Student: How does a nanobody grip a site where charged and polar side chains lie among small greasy ones?

Tutor: It has to cover the greasy patches without stranding polar groups away from water. That is the problem on this stress-response A/B barrel domain-containing protein from Tremellomycetes, where the site spans a helical surface and neighboring strands. All structures and binding effects here are computed estimates, untested by experiment.

Student: The target sequence is: MGKIIHIVLWKLKGNHEVAKEAISALYKVPGAESMKLGPPLIDARAKGFNWGLYSVFSSSEALQKYAVSEEHVKVVENNVKPNIEDILAYDFELDA

The starting nanobody is: EVQLVESGGGLVQAGGSLRLSCVASGIDVSQSLLAWYRQPPGNERDWVATIFREEANYADSVKGRFTVSRDNAKNTLYLQMNSLEPEDTATYYCWDDVDLIWGQGTLVTVSS

The two are predicted to dock like this:
């Protein structure tokens, strides 16, 4: 079982600077080996998604614990969901 | 559109059993990370159990008493609750990791 790459793309709604700041609360949620937020390099290819997450977890179990953790659920409810109109998640095993 | 609909709650005496159902539409339960949460009256939601593929995990407070499972043909998630205690009284929710969707909940009341 290899590491898990966890990719999430969002379509932000409302004031984008406010949305990005709110979503940055994800950096405070423990569990990932690394986590980076950023914009698309080329908007035209992004299909309207305008903010993205790249993160790495040591295993599928680590990702599951992160996903259901109280810290993650609170940030999703309070900081992520109010600021997005769409989400695309794409996870895969590194070296699978 | 993803929807999750819980059912099976009710009033049960301590020591009794209930089975909750969560019927999903818009997602494939066999390919999803799904979870049960519960919200005791006046309190925050607490994680109860998770199922992903063949792996199930449980909160310490319910281990050995609760079993999560699914029926892929019916696209339904189950929570079998045995040896119920009054502290298990709560509204039970299923939750989907992909679309971050909660069901409307089903109330379980355990009387002494």
């Amino acid at each position: 079982m290899g590491k898990i790459i966890h990719i999430v793309l969002w379509k932000l709604k409302g004031n984008h600077e406010v949305a990005k700041e709110a979503i940055s609360a994800l950096y405070k949620v423990p569990g990932a080996e690394s986590m980076k937020l950023g914009p698309p390099l080329i908007d035209a290819r992004a299909k309207g998604f305008n903010w993205g997450l790249y993160s790495v977890f040591s295993s599928s179990e680590a990702l599951q614990k992160y996903a259901v953790s109280e810290e993650h659920v609170k940030v999703v409810e309070n900081n992520v969901k109010p600021n997005i109109e769409d989400i695309l998640a794409y996870d895969f095993e590194l070296d699978a | 559109e993803v929807q999750l609909v819980e059912s099976g709650g009710g009033l049960v005496q301590a020591g009794g059993s209930l089975r909750l159902s969560c019927v999903a539409s818009g997602i494939d339960v066999s390919q999803s990370l799904l979870a049960w949460y519960r919200q005791p009256p006046g309190n925050e939601r607490d994680w109860v159990a998770t199922i992903f593929r063949e792996e199930a995990n449980y909160a310490d407070s319910v281990k050995g008493r609760f079993t999560v499972s699914r029926d892929n043909a019916k696209n339904t998630l189950y929570l079998q609750m045995n040896s119920l205690e009054p502290e298990d009284t709560a509204t039970y929710y299923c939750w989907d990791d992909v679309d971050l969707i909660w069901g409307q909940g089903t109330l379980v009341t355990v009387s002494s």

Numbering runs sequentially along each chain, and each candidate is compared with the parent, the best design so far. True or false: Val98Glu, in the binder's CDR3, strengthens binding.

Tutor: False; predicted binding gets weaker. Val98 only grazes the target's Ile87, and with glutamate the complex cannot be modeled confidently. A charge is probably unwelcome beside that nonpolar strand residue.

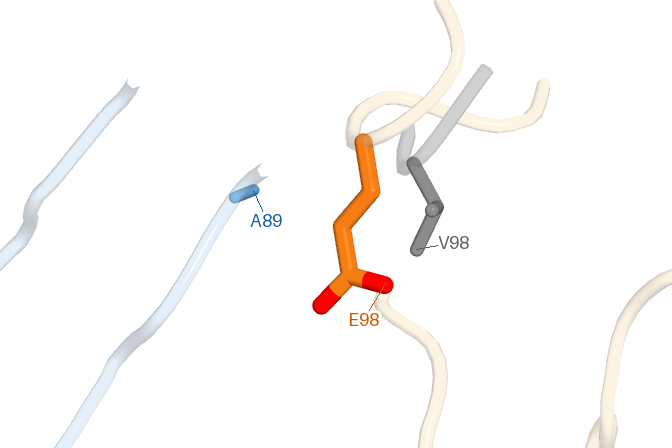
Val98Glu near the target's Ala89, with the old side chain gray, the new one orange and target residues blue. Dashes in these pictures mark polar contacts in a single prediction; the discussion ignores those that don't recur across predictions.

Student: Verdict on Phe52Arg, in CDR2?

Tutor: Detrimental, by prediction. Phe52 rests against the target's helical Gln64, while the arginine candidate has no reliable placement. A flexible, charged chain may be a poor replacement for a flat nonpolar face.

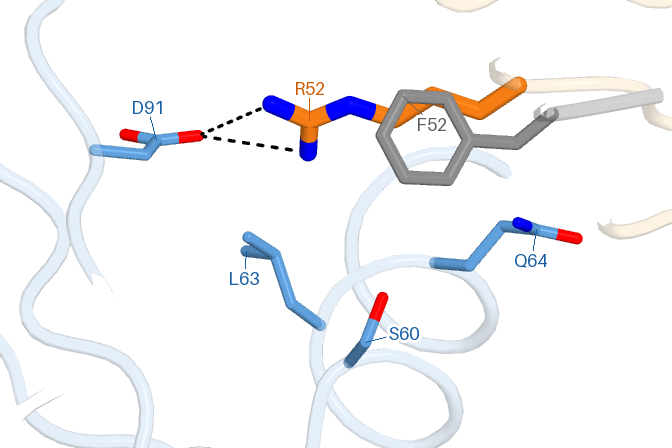
Phe52Arg with the target's Ser60, Leu63, Gln64 and Asp91.

Student: Is the interaction likely to be reinforced by Leu33Gln, in CDR1?

Tutor: No, likely undermined in the prediction. Leu33 also leans on the target's Gln64, and glutamine leaves the binding arrangement uncertain. The size is similar, so the polar amide is the likely problem.

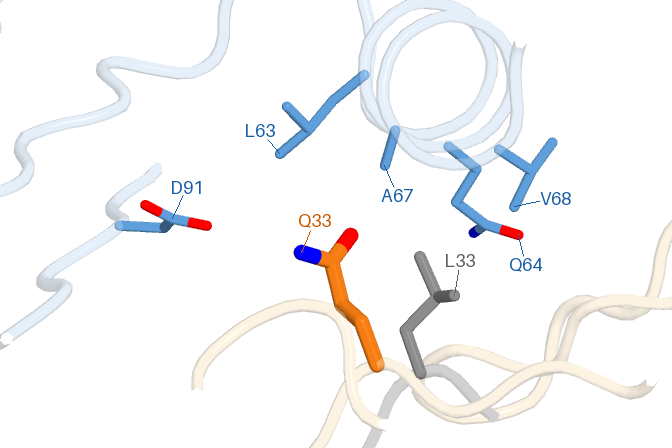
Leu33Gln with the target's Leu63, Gln64, Ala67 and Val68.

Student: Evaluate the effect of Leu33Met on affinity.

Tutor: No discernible effect on predicted affinity. Methionine lies against the target's Gln64 as leucine does, suggesting that another nonpolar chain of similar volume will serve. The starting design remains the parent.

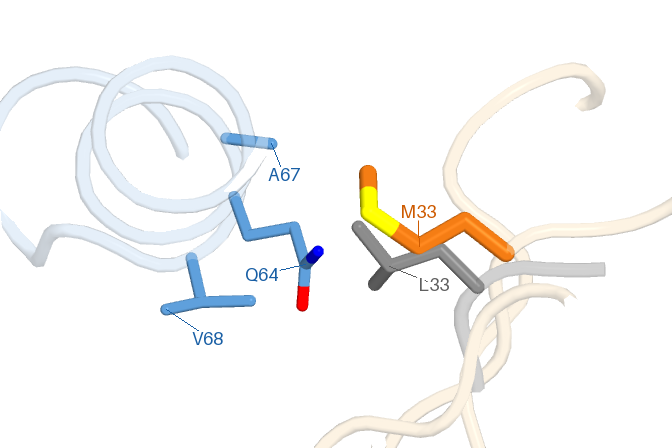
Leu33Met with the target's Gln64, Ala67 and Val68.

Student: Does binding survive Asn57Gln, in CDR2, intact?

Tutor: Yes, intact and about the same in the model. Asn57 hardly reaches the target's Gln64, whereas the longer glutamine hydrogen-bonds to it. The binder's Thr50 and Trp102 also gain packing on Val68 and Glu77, respectively. These additions bring no clear advantage, perhaps because an exposed hydrogen bond merely replaces one with water, and the parent stays.

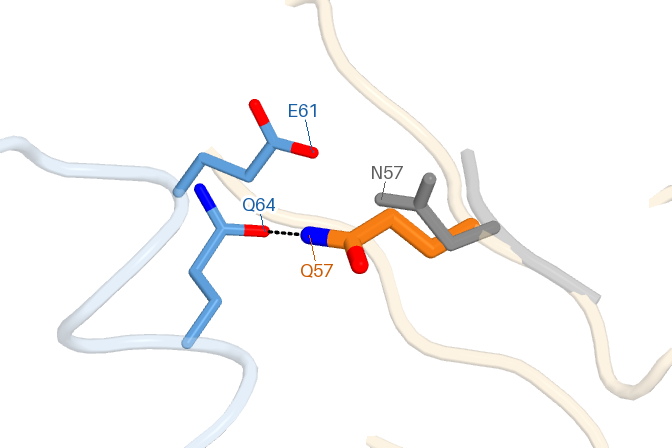
Asn57Gln with the target's Glu61 and Gln64.

Student: True or false: Asn57Phe strengthens binding.

Tutor: True, predicted binding improves greatly, and this becomes the parent. Where asparagine made only glancing contact, the ring lies across the target's Glu61 and Gln64. Even polar side chains have methylene groups that a ring can cover, which may explain the gain.

The neighbors adjust too. The binder's Thr50 gains a hydrogen bond to Gln64, Glu55 loses its own, and Phe52 shifts from Gln64 onto the target's Ser60 and Leu63.

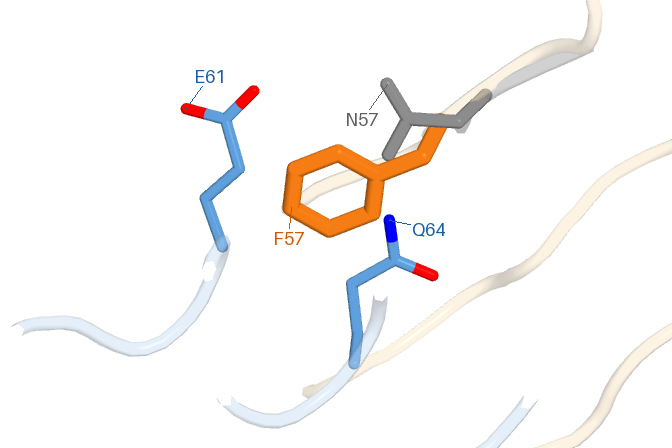
Asn57Phe with the target's Glu61 and Gln64.

Student: Verdict on Leu33Gly?

Tutor: Strongly detrimental in the prediction, with no dependable model of the complex. Glycine removes the side chain that meets the target's Gln64, probably leaving a gap and loosening CDR1.

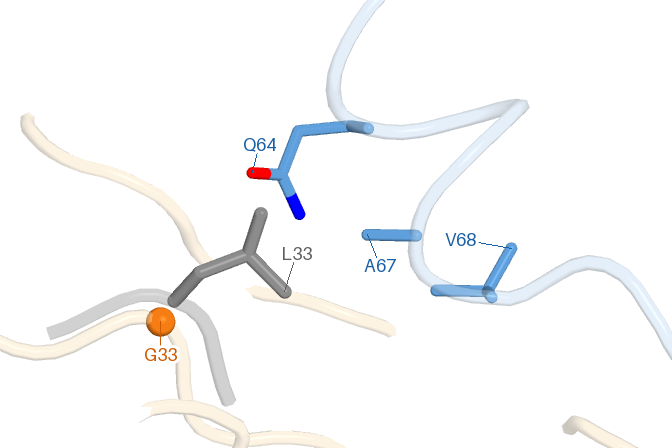
Leu33Gly with the target's Gln64, Ala67 and Val68.

Student: Is the interaction likely to be reinforced by Leu33Tyr?

Tutor: No, it is predicted to be badly undermined. Leucine's contact with the target's Gln64 gives way to an uncertain arrangement. Since methionine is tolerated, I infer that the rigid, hydroxyl-tipped ring is too bulky or too polar for this spot.

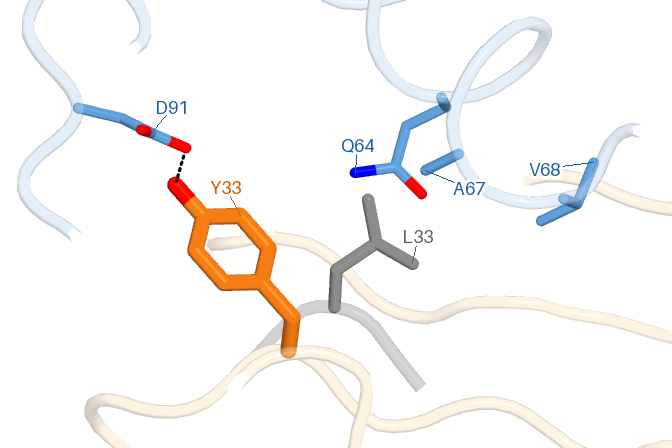
Leu33Tyr with the target's Gln64, Ala67, Val68 and Asp91.

Student: Evaluate the effect of Phe52Ser on affinity.

Tutor: Predicted affinity decreases sharply. In this parent Phe52 covers the target's Ser60 and Leu63; with serine, no convincing bound position emerges. Serine is much smaller and, like arginine, polar, so the lost nonpolar cover probably matters.

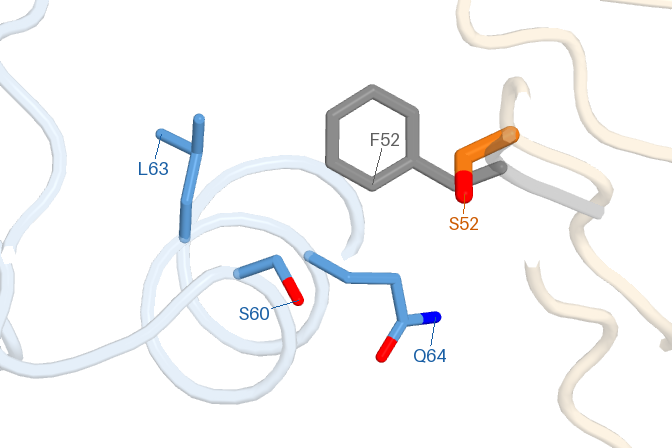
Phe52Ser with the target's Ser60, Leu63 and Gln64.

Student: Does binding survive Leu33Pro intact?

Tutor: No, modeled binding weakens severely, and the complex is again poorly defined. Proline is nonpolar, but it curls back onto the backbone and removes an amide hydrogen. It may distort CDR1 while falling short of the target's Gln64, which leucine reaches.

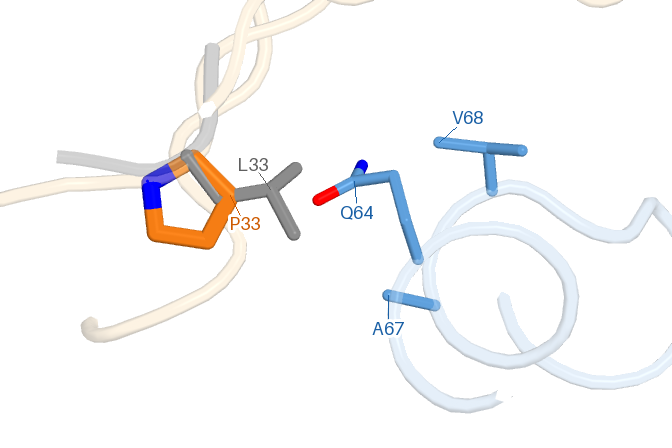
Leu33Pro with the target's Gln64, Ala67 and Val68.

Student: True or false: Val98Phe strengthens binding.

Tutor: False; predicted binding is essentially unchanged, so the parent stays. Valine just brushes the target's Ile87, while phenylalanine spreads over Ile87, Leu88 and Ala89, and the binder's Trp95 gains contact with Val73. Nonpolar bulk seems acceptable where glutamate is not, but the contacts don't explain why the extra packing earns nothing.

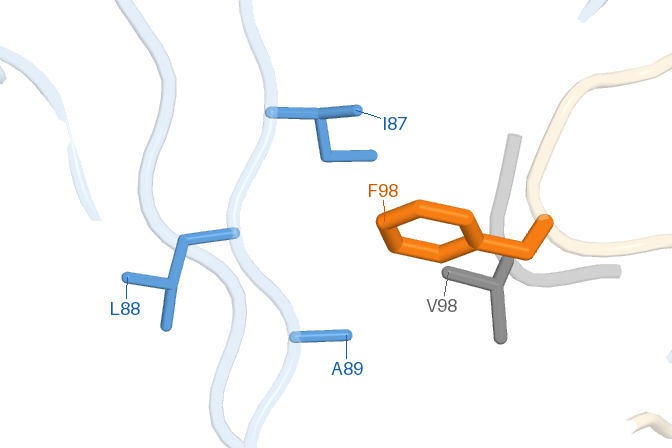
Val98Phe with the target's Ile87, Leu88 and Ala89.

Student: Verdict on Phe57Leu?

Tutor: Detrimental, as computed. Leucine still touches the target's Glu61 and Gln64, but the binder's Thr50 loses its hydrogen bond to Gln64. New packing of the binder's Leu33 on Ala67, Thr50 on Val68 and Phe52 on Gln64 does not compensate. The broad, flat ring seems to offer something that greasiness alone cannot.

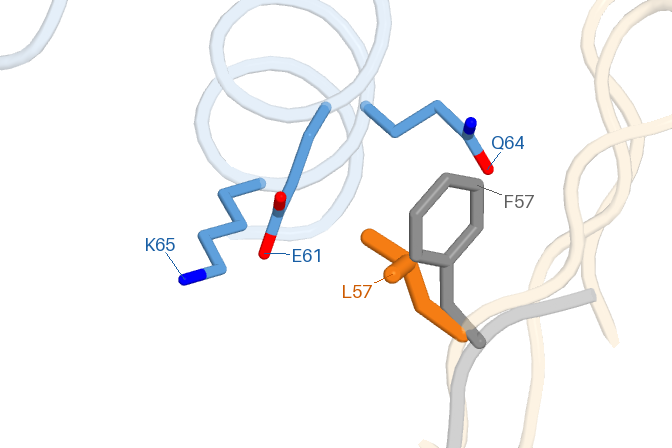
Phe57Leu with the target's Glu61, Gln64 and Lys65.

Student: Is the interaction likely to be reinforced by Phe57Lys?

Tutor: No, the prediction has it greatly undermined. Lysine forms a salt bridge with the target's Glu61 in place of the ring's packing on Glu61 and Gln64. The binder's Thr50 loses both its hydrogen bond and its packing with Gln64, and Phe52 leaves Ser60 and regains Gln64. An exposed ion pair apparently cannot repay those losses.

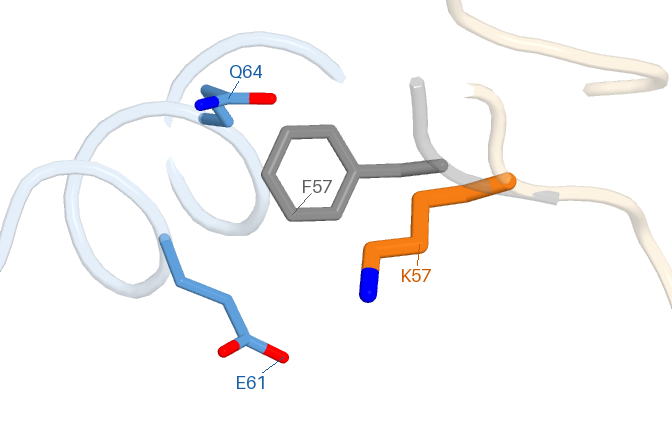
Phe57Lys with the target's Glu61 and Gln64.

Student: Evaluate the effect of Leu100Ser, in CDR3, on affinity.

Tutor: Predicted affinity increases, and this is the new parent. Serine gives up leucine's packing on the target's Val76 and loop residue Lys81, but keeps the backbone hydrogen bond to Lys81. The binder's Asp99 gains a backbone hydrogen bond to Lys81 as well, and Trp95 now touches Val73. Perhaps the smaller side chain lets CDR3 settle more favorably.

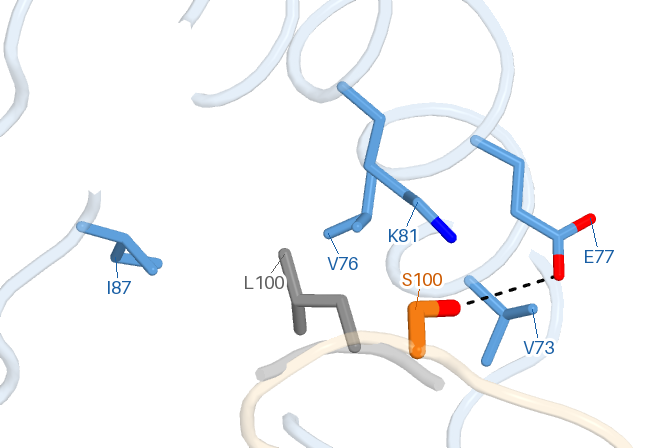
Leu100Ser with the target's Val73, Val76, Glu77, Lys81 and Ile87.

Student: Does binding survive Asp99Tyr, next door, intact?

Tutor: Yes, and it is predicted to improve, so this candidate becomes the parent. Aspartate's backbone hydrogen bond to the target's Lys81 is exchanged for tyrosine packing on Ile87, while the binder's Ser100 now nestles against Lys81. Covering the isoleucine plausibly helps, as might removing a negative charge near an acidic surface.

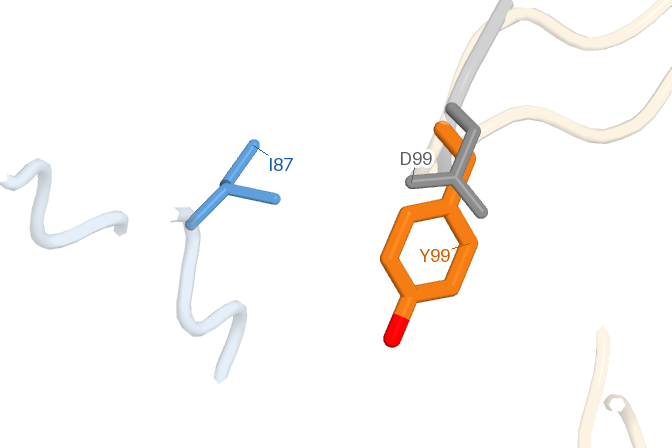
Asp99Tyr with the target's Ile87.

Student: True or false: Glu55Ser, in CDR2, strengthens binding.

Tutor: False; modeled binding hardly changes, and the parent is kept. Glu55 hydrogen-bonds to the target's Ser60, whereas serine makes no lasting contact. That bond appears dispensable, or its loss is offset by removing a charge near the target's Glu61.

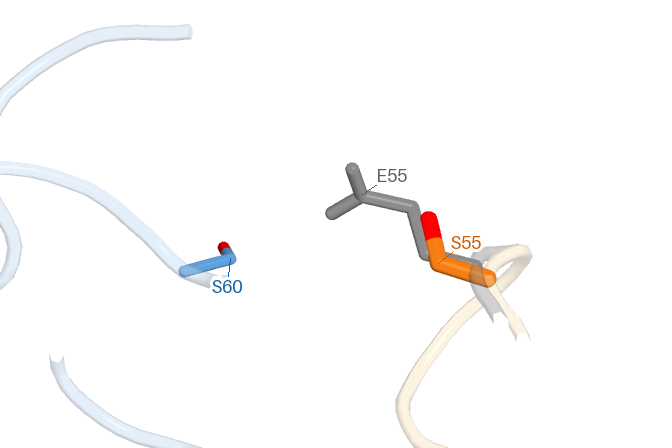
Glu55Ser with the target's Ser60.

Student: Verdict on Phe52Asn?

Tutor: Highly detrimental, by prediction. Asparagine holds no consistent contact where the ring covered the target's Ser60 and Leu63. The binder also loses Leu33's packing on Gln64, Trp95's packing on Ala67, and Arg53's salt bridge with Glu93. Such widespread losses suggest that Phe52 helps seat the whole nanobody.

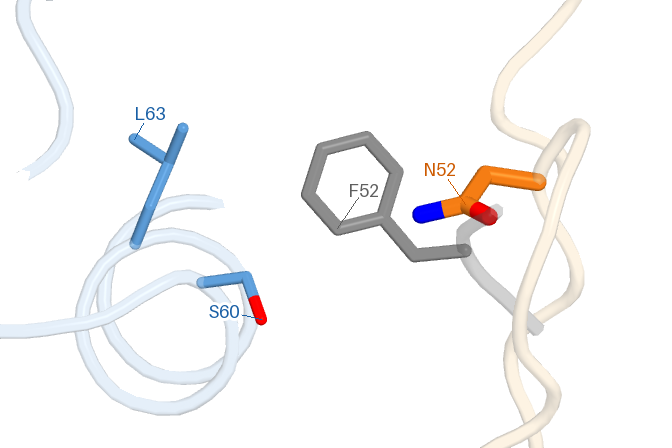
Phe52Asn with the target's Ser60 and Leu63.

Student: Is the interaction likely to be reinforced by Phe57Ser?

Tutor: No, likely undermined, according to the model. Serine has no stable contact to replace the ring's packing on the target's Glu61 and Gln64. The binder's Thr50 moves from Gln64 to Val68, Phe52 loses Ser60 and returns to Gln64, and Glu55 bonds to Gln64 again. This resembles the starting arrangement, suggesting that the ring organizes its neighbors. The contacts don't establish why lysine fares worse still.

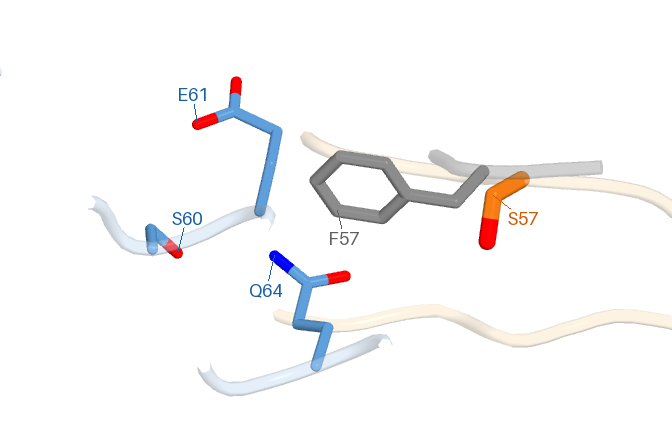
Phe57Ser with the target's Ser60, Glu61 and Gln64.

Student: Which design comes out best overall?

Tutor: The one carrying Asn57Phe, Leu100Ser and Asp99Tyr. It is predicted to bind far better than the start, with a confidently modeled interface. Its sequence is: EVQLVESGGGLVQAGGSLRLSCVASGIDVSQSLLAWYRQPPGNERDWVATIFREEAFYADSVKGRFTVSRDNAKNTLYLQMNSLEPEDTATYYCWDDVYSIWGQGTLVTVSS

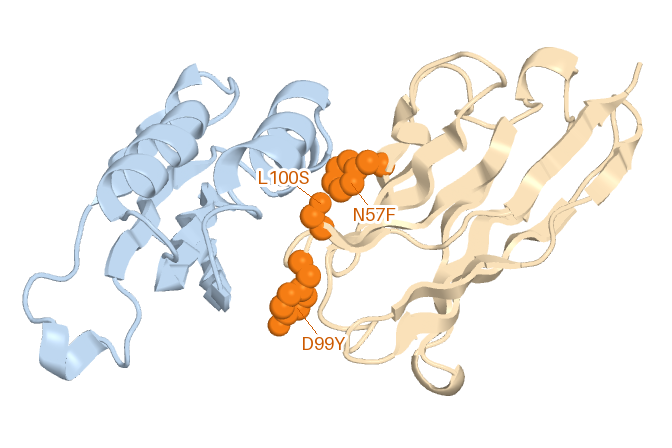
The final complex, with the target pale blue, the binder pale orange and side chains that differ from the start as orange spheres.

Student: So what does this target want from a binder?

Tutor: The predictions favor nonpolar cover for its helical surface. That means phenylalanine at binder position 57 over the target's Glu61 and Gln64, phenylalanine at 52 over Ser60 and Leu63, and leucine or methionine at 33 against Gln64. In CDR3 they favor a nonpolar residue at 98 and tyrosine at 99 beside the target's Ile87, plus a small serine at 100, which in the final model hydrogen-bonds to Glu77 and, through its backbone, to Lys81.

Supporting contacts come from the binder's Tyr37 and Trp47 on Val68, Trp95 on Ala67 and Val73, Thr50 on Gln64, and Arg53 with Glu93, although those positions are not varied here.

The predictions argue against polar replacements at 52, against glutamine, glycine, proline or tyrosine at 33, and against glutamate at 98. They also discourage giving up the ring at 57, even for a salt bridge, and they show that an added hydrogen bond or extra packing need not improve a design.